# Minibinder edits against a tellurite resistance-like domain protein

The target was a tellurite resistance-like domain-containing protein from Alphaproteobacteria, and the sequence used may represent one domain of it.

Target sequence: MTTDLPDGIKPYKRTATFSEDTVPAGLLAEHSTKDGVWGLIRIEEGKLRYVVTDPRRASTEVLLTPECEPGVVEPTILHRVEPVGAVRFHVQFLRVADATPFADKDEGGAHDQR

Starting binder, a 65-residue minibinder: SEERRAIREFKAYLERRLGRVKSERDLRRVFEDFLRRRGKRLSARSLRRVFELGLSAWFIYMFNQ

In silico complex, binder last:
């Protein structure tokens, strides 16, 4: 799977790193992102199968690894992921800059309550 | 480890309650309720890790349709 993101979209949120034991159920089931929400699936270690199931796209299964380009999630397109053994990965969400209110900047990793 | 157990337990606890979570404040309330029910203490580092994974699951829920 190869991908260039559209011009003008910017990262705005990133998940914690998931493992095969911590991946949310919503990613394992067939799902899609909301309109305007792109995703990048970045593998840190191991392998993750990325399956596009949407009838509007060619049916694809791609084995994502740290060496390949990130898996690109196009808005509204049905897909799922499947760990292949031990894996570590995260999802970065992207949206058109200034198109919607941004979420507050992330906590900056601050552990202090505010 | 205790952290791994807590991660699995909170994941399940939260998944049943995602529809009630409308804000990060709601998520913190759910997390605090979980910790109270669980009873066993976690290090500050583990608390942050368990919460961060819950927050990420909530982002997935919120950004998906």
């Amino acid at each position: 799977m190869t991908t260039d993101l559209p011009d003008g979209i910017k990262p705005y949120k990133r998940t914690a790193t998931f493992s095969e034991d911590t991946v949310p159920a919503g990613l394992l089931a067939e799902h899609s992102t909301k309109d305007g929400v792109w995703g990048l699936i970045r593998i840190e270690e191991g392998k993750l199968r990325y399956v596009v199931t949407d009838p509007r796209r060619a049916s694809t299964e791609v084995l994502l690894t740290p060496e390949c380009e990130p898996g690109v999630v196009e808005p509204t397109i049905l897909h799922r992921v499947e760990p292949v053994g031990a894996v570590r990965f995260h999802v970065q969400f992207l949206r058109v800059a200034d198109a919607t209110p941004f979420a507050d900047k992330d906590e900056g990793g601050a552990h202090d309550q505010r | 480890s205790e952290e791994r157990r807590a991660i699995r337990e909170f994941k399940a606890y939260l998944e049943r309650r995602l529809g009630r979570v409308k804000s990060e404040r709601d998520l913190r309330r759910v997390f605090e309720d979980f910790l109270r029910r669980r009873g066993k203490r976690l290090s500050a580092r583990s608390l942050r890790r368990v919460f961060e994974l819950g927050l990420s699951a909530w982002f997935i829920y919120m950004f998906n349709q």

The site on the target consisted mostly of loops, one stretch running from T15 to P24 and another from H31 to V37. Strand residues Y12, K13, R88 and F93 also took part, as did helical A25 and L27.

In the starting binder, helix 1 rested I7 on target T22 and K11 on target P24. Helix 3 ran across the site, from R49 beside target T17 to F63 against target Y12, K13 and F93. The binder's terminal Q65 hydrogen-bonded to target S32.

All structures and binding changes described here were computed, and none was measured. Each variant put a single edit into the template, meaning the best design up to that point.

## The middle of helix 3 and the tail

S56G, in binder helix 3, was predicted to impair binding. The serine had lain against target T15 and F18 and hydrogen-bonded to the backbone of A16. With glycine, the binder could not be placed reliably, so there were no new contacts to compare. Glycine has no hydroxyl and tends to destabilize helices, and either could have mattered. The starting design remained the template.

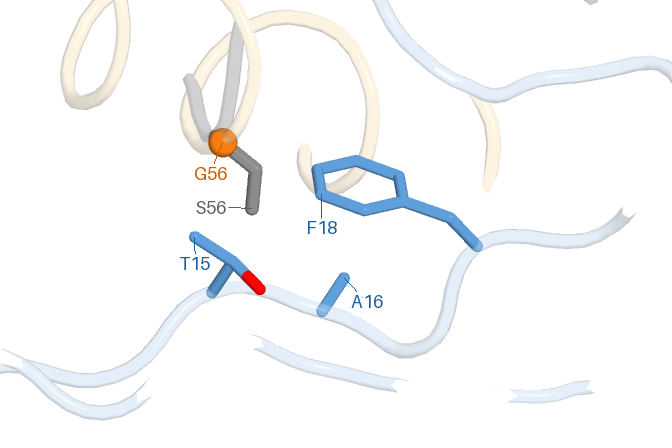
S56G beside target T15, A16 and F18, with the old side chain in gray, the new one in orange and target residues in blue. Throughout, dashed lines are the polar contacts of just the one model drawn; the text counts only contacts that most of the models share.

N64S, in the binder's tail just after helix 3, was predicted to improve binding. The asparagine had only grazed target G26, L27 and H31 to K34, and the serine stayed in similarly faint contact with H31 to K34. These contacts did not explain the gain, although a smaller side chain may have fitted more easily beside the loop. This variant became the template.

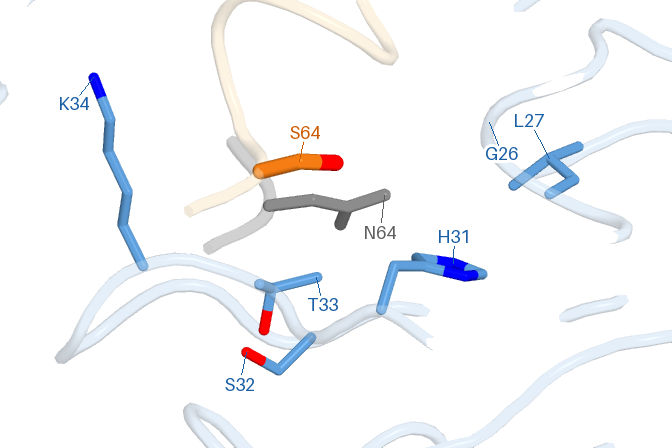
N64S with target G26, L27, H31, S32, T33 and K34.

## Helix 1 and the target's E20 to A25 stretch

The charge reversal E15K in helix 1 was predicted to impair binding. The glutamate had formed a hydrogen bond with the backbone of target A25, whereas the lysine found no lasting partner. Binder K11 also came away from target P24, while binder I60 gained contact with P24 and F18. A carboxylate can accept a hydrogen bond from a backbone NH and a lysine side chain cannot, which may account for the result. E15 was retained.

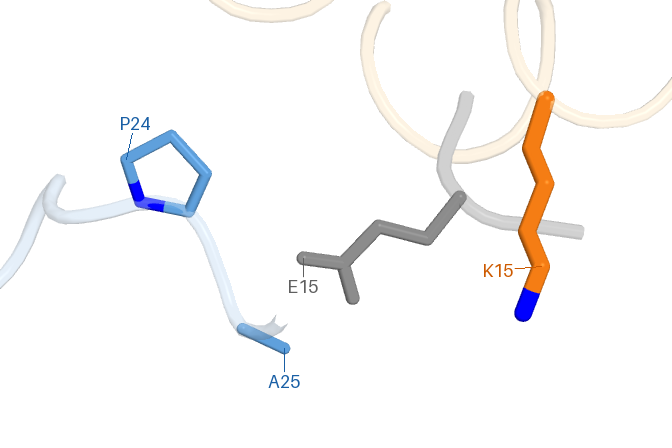
E15K near target P24 and A25.

For K11L, one turn earlier in the same helix, the prediction was a large improvement in binding. The lysine had leaned on target P24, and the leucine settled against T22 instead. Along the helix, binder R4 gained a salt bridge to target E20, and binder R8 both packed against target D21 and paired with its charge. Binder L53 lost its contact with T22.

Leucine offers a nonpolar surface suited to a threonine methyl group, and it may have seated helix 1 so that the arginines could reach the acidic loop. K11L joined N64S in the template.

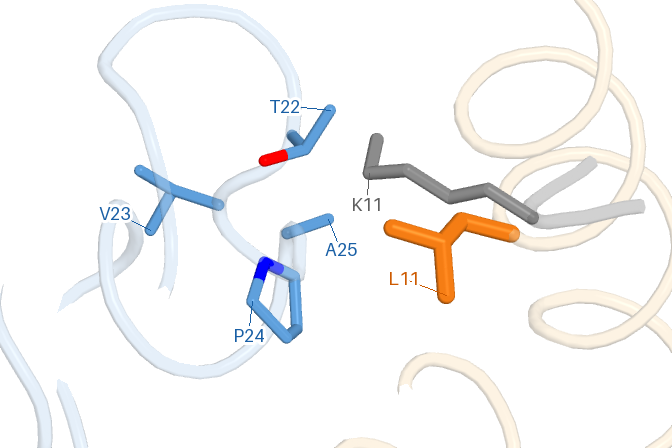
K11L with target T22, V23, P24 and A25.

R8W was predicted to impair binding severely. In place of the arginine's packing and salt bridge with target D21, the tryptophan made only glancing contact with that residue. The bridge between binder R4 and target E20 disappeared as well. This acidic part of the loop apparently favored a positive partner, for which a large aromatic surface was no substitute. The edit was dropped.

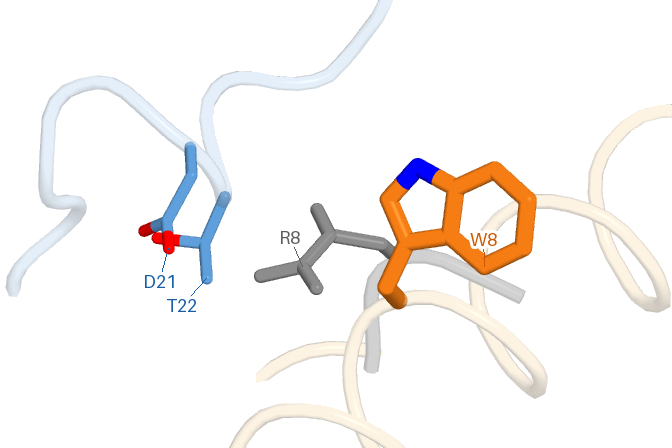
R8W next to target D21 and T22.

## Helix 3 over the target's T15 to G26 stretch

L53M, in helix 3, left predicted binding essentially unchanged. The leucine had contacted target F18, and the methionine kept that contact while extending to T17. Both side chains are nonpolar and similar in size, so they probably covered the aromatic ring about equally well. The added reach brought no clear benefit, and the template kept L53.

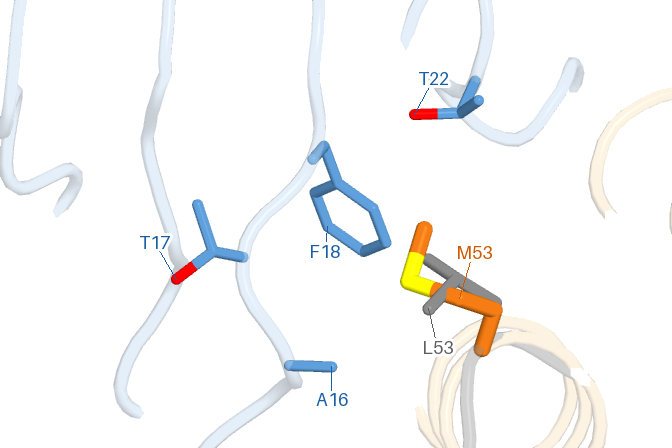
L53M among target A16, T17, F18 and T22.

Binding was predicted to be impaired by A57W, one turn further along. The alanine had sat against target P24, and the tryptophan covered both P24 and G26. Binder R4 gained a hydrogen bond to target S19, but binder L11 lost its hold on target T22. The bulky ring may have disturbed the way neighboring helix 1 met the loop, outweighing its own extra contact. Alanine stayed.

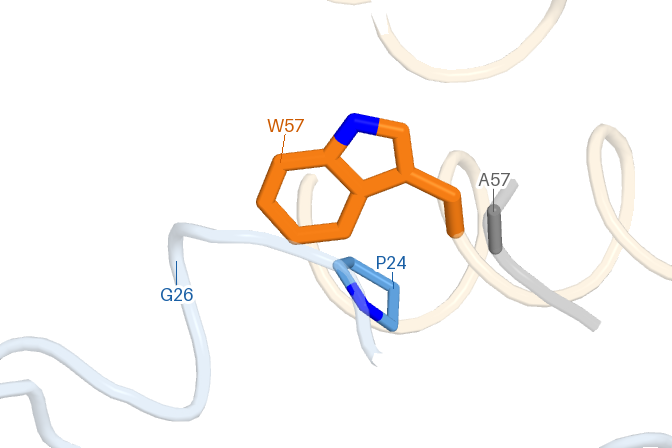
A57W with target P24 and G26.

S56E was predicted to impair binding greatly. The serine had fitted against target T15 and F18 with a hydrogen bond to the A16 backbone, but the glutamate variant yielded no trustworthy model of the complex. Any explanation was therefore tentative. A longer, charged side chain would plausibly be hard to accommodate so close to the target's backbone and an aromatic ring. The template was unchanged.

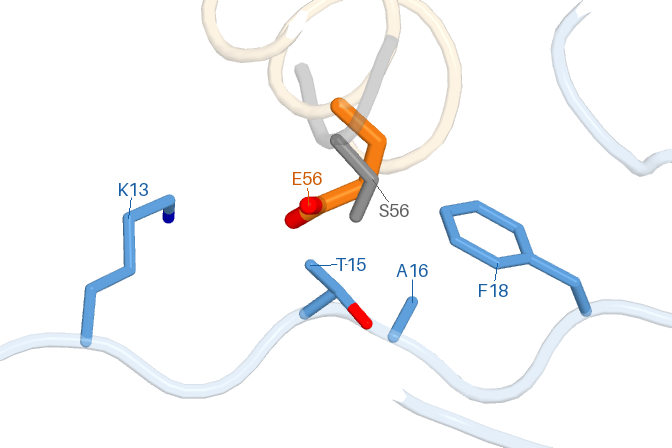
S56E alongside target K13, T15, A16 and F18.

## Helix 3 along the target's strands and adjoining loops

M62Y, near the end of helix 3, made no appreciable difference to predicted binding. The hydrogen bond to target K34 survived, consistent with its coming from the binder's backbone. The methionine's contact with target F102 was lost, and the binder shifted on the target, bringing its F63 against target V37 and taking its I60 off target T15. These changes may have roughly cancelled. M62 was kept.

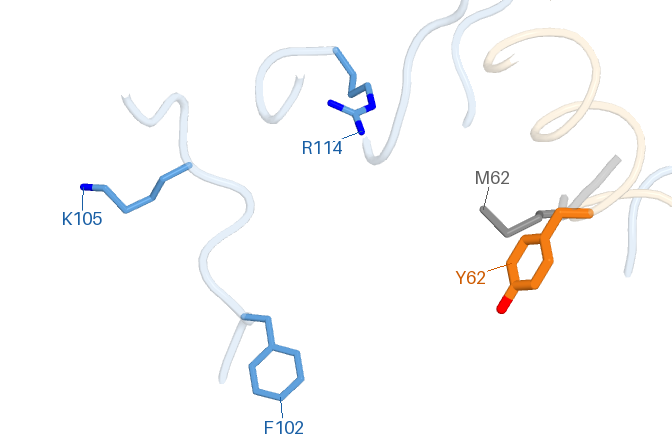
M62Y with target F102, K105 and R114.

S56G, now made in the template carrying N64S and K11L, was predicted to impair binding strongly. The glycine only brushed target T15 and F18, and the hydrogen bond to the A16 backbone was gone. Binder F59 and I60 picked up contacts with target R14 and V91, respectively. On binder helix 1, however, R4 lost its bridge to target E20 and R8 no longer packed against target D21. This suggested that the serine helped position the binder beyond its own immediate neighborhood. The variant was set aside.

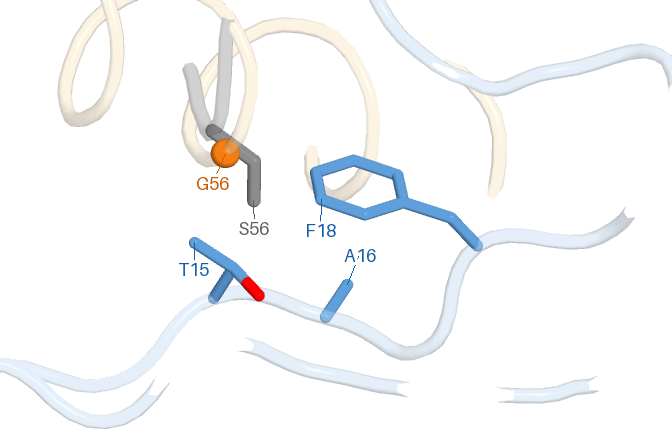
S56G in the vicinity of target T15, A16 and F18.

With F63E, at the end of helix 3, binding was predicted to improve. The phenylalanine had contacted target Y12, K13, F93 and F102. The glutamate gave up K13 and F102 but still lay against Y12 and F93, kept the main-chain hydrogen bond with target K34, and added a hydrogen bond to Y12. Binder F59 also came into contact with Y12.

Glutamate can pack through its methylene groups while its carboxylate accepts a hydrogen bond, a combination that probably suited a tyrosine neighbor. F63E was carried into the template.

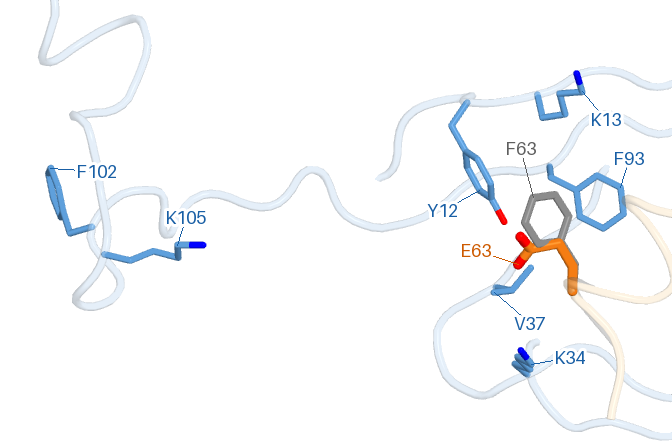
F63E surrounded by target Y12, K13, K34, V37, F93, F102 and K105.

A large impairment of binding was predicted for S56T. The threonine still touched target T15 and F18, but it did not reproduce the serine's hydrogen bond to the backbone of A16. Its extra methyl group may have prevented the hydroxyl from turning toward that backbone, and beta-branched residues are also less comfortable in helices. Having a hydroxyl was evidently not enough, and serine was retained.

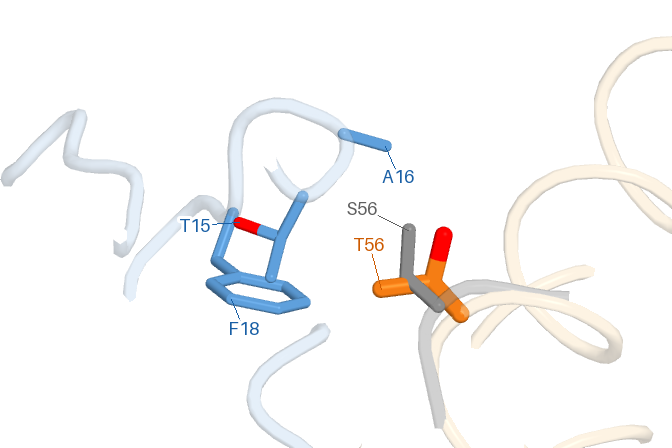
S56T with target T15, A16 and F18.

F59H, also in helix 3, was predicted neither to improve nor to impair binding noticeably. The phenylalanine had spanned target Y12, K13 and F93, whereas the histidine contacted only K13. Binder I60 meanwhile gained contact with target P24. Either that compensated, or the ring's contacts with Y12 and F93 had contributed little. The template kept F59.

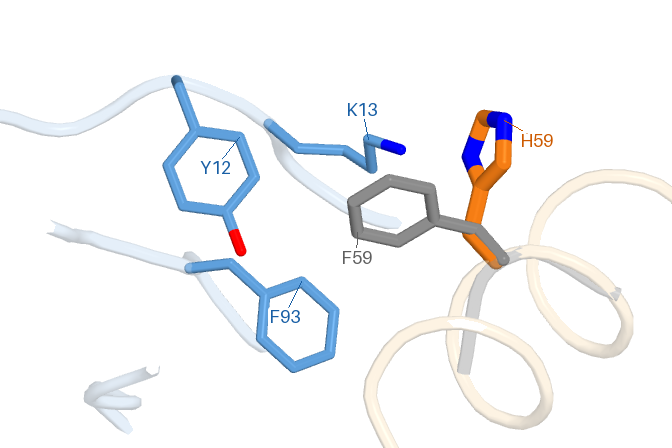
F59H facing target Y12, K13 and F93.

S56W was predicted to impair binding by a wide margin. The tryptophan spread over target K13, T15, A16 and F18 but lacked the serine's hydrogen bond to A16. Binder L53 moved from target A16 to T22, and binder I60 reached target P24. In binder helix 1, R4 lost its salt bridge to target E20 and R8 its packing on target D21. The large ring probably displaced the binder from a close fit, and broader contact did not make up for it. The edit was not kept.

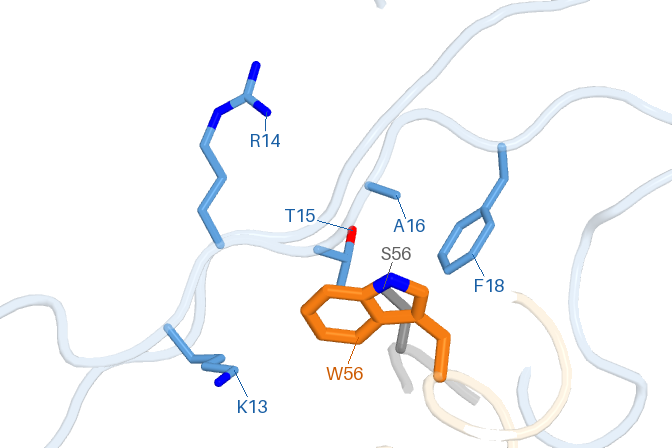
S56W against target K13, R14, T15, A16 and F18.

Predicted binding stayed about level with F59Y. The tyrosine retained the phenylalanine's contact with target K13 but not those with Y12 and F93. Binder E63 gained a salt bridge to K13, while binder L53 lost contact with target A16. Together with the histidine variant, this suggested that the position tolerated different rings lying along the lysine. F59 remained in the template.

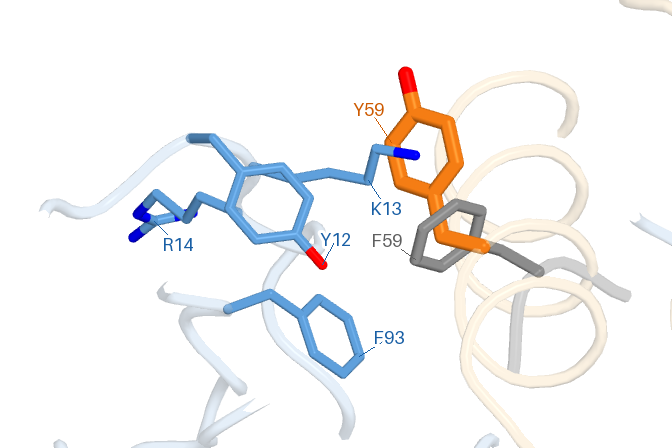
F59Y with target Y12, K13, R14 and F93.

E52L, earlier in helix 3, had little effect on predicted binding. Glutamate and leucine alike scarcely reached target A16. The position seemed to lie at the margin of the interface, where exchanging a charge for a nonpolar group offered the target almost nothing. The edit was not adopted.

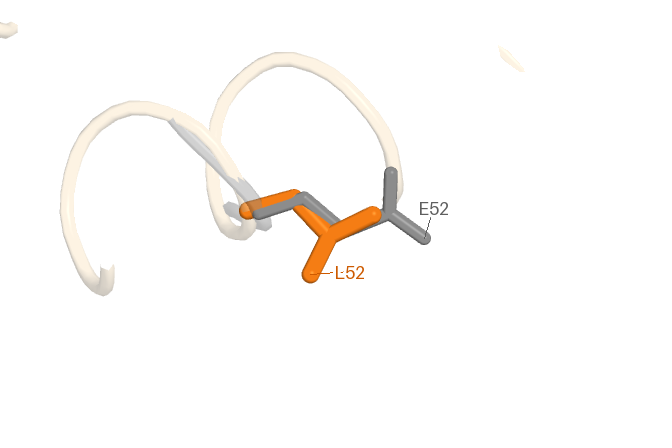
E52L, with no target residue near enough to be drawn.

## The interface as a whole

The best design carried K11L, F63E and N64S. It was predicted to bind far better than the starting design, and its interface was modelled with confidence.

Final sequence: SEERRAIREFLAYLERRLGRVKSERDLRRVFEDFLRRRGKRLSARSLRRVFELGLSAWFIYMESQ

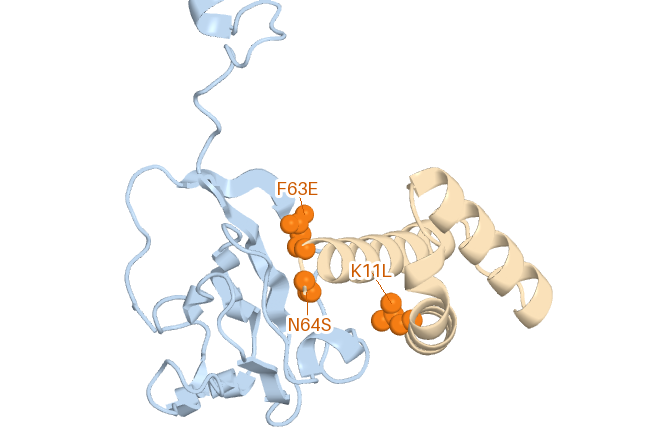
The whole final complex, with the target in pale blue, the binder in pale orange and the side chains that differ from the start as orange spheres.

On binder helix 1, the predictions favored positive side chains at positions 4 and 8, facing target E20 and D21, and leucine at 11, which joined I7 against target T22. At position 15, glutamate was preferred to lysine.

On helix 3, the clearest preference was for serine at 56, small enough to sit against target T15 and F18 while hydrogen-bonding to the A16 backbone. Around it, the models favored leucine or methionine at 53 over target F18 and a small residue at 57 beside target P24. Binder I60, which was never edited, supplied nonpolar contact with target T15, F18, L27 and F93.

Toward the binder's C terminus, glutamate was favored at 63 for its apparent fit to target Y12, and serine at 64. The backbone at binder positions 62, 63 and 65 held the target's S32 to K34 loop through hydrogen bonds. Positions 52, 59 and 62 tolerated the replacements tried.

The predictions argued against replacing binder S56, putting tryptophan at 8 or 57, and reversing the charge at 15. Extra bulk brought no predicted gain even where it touched more of the target, and every edit that removed the edited side chain's own hydrogen bond or salt bridge was predicted to impair binding.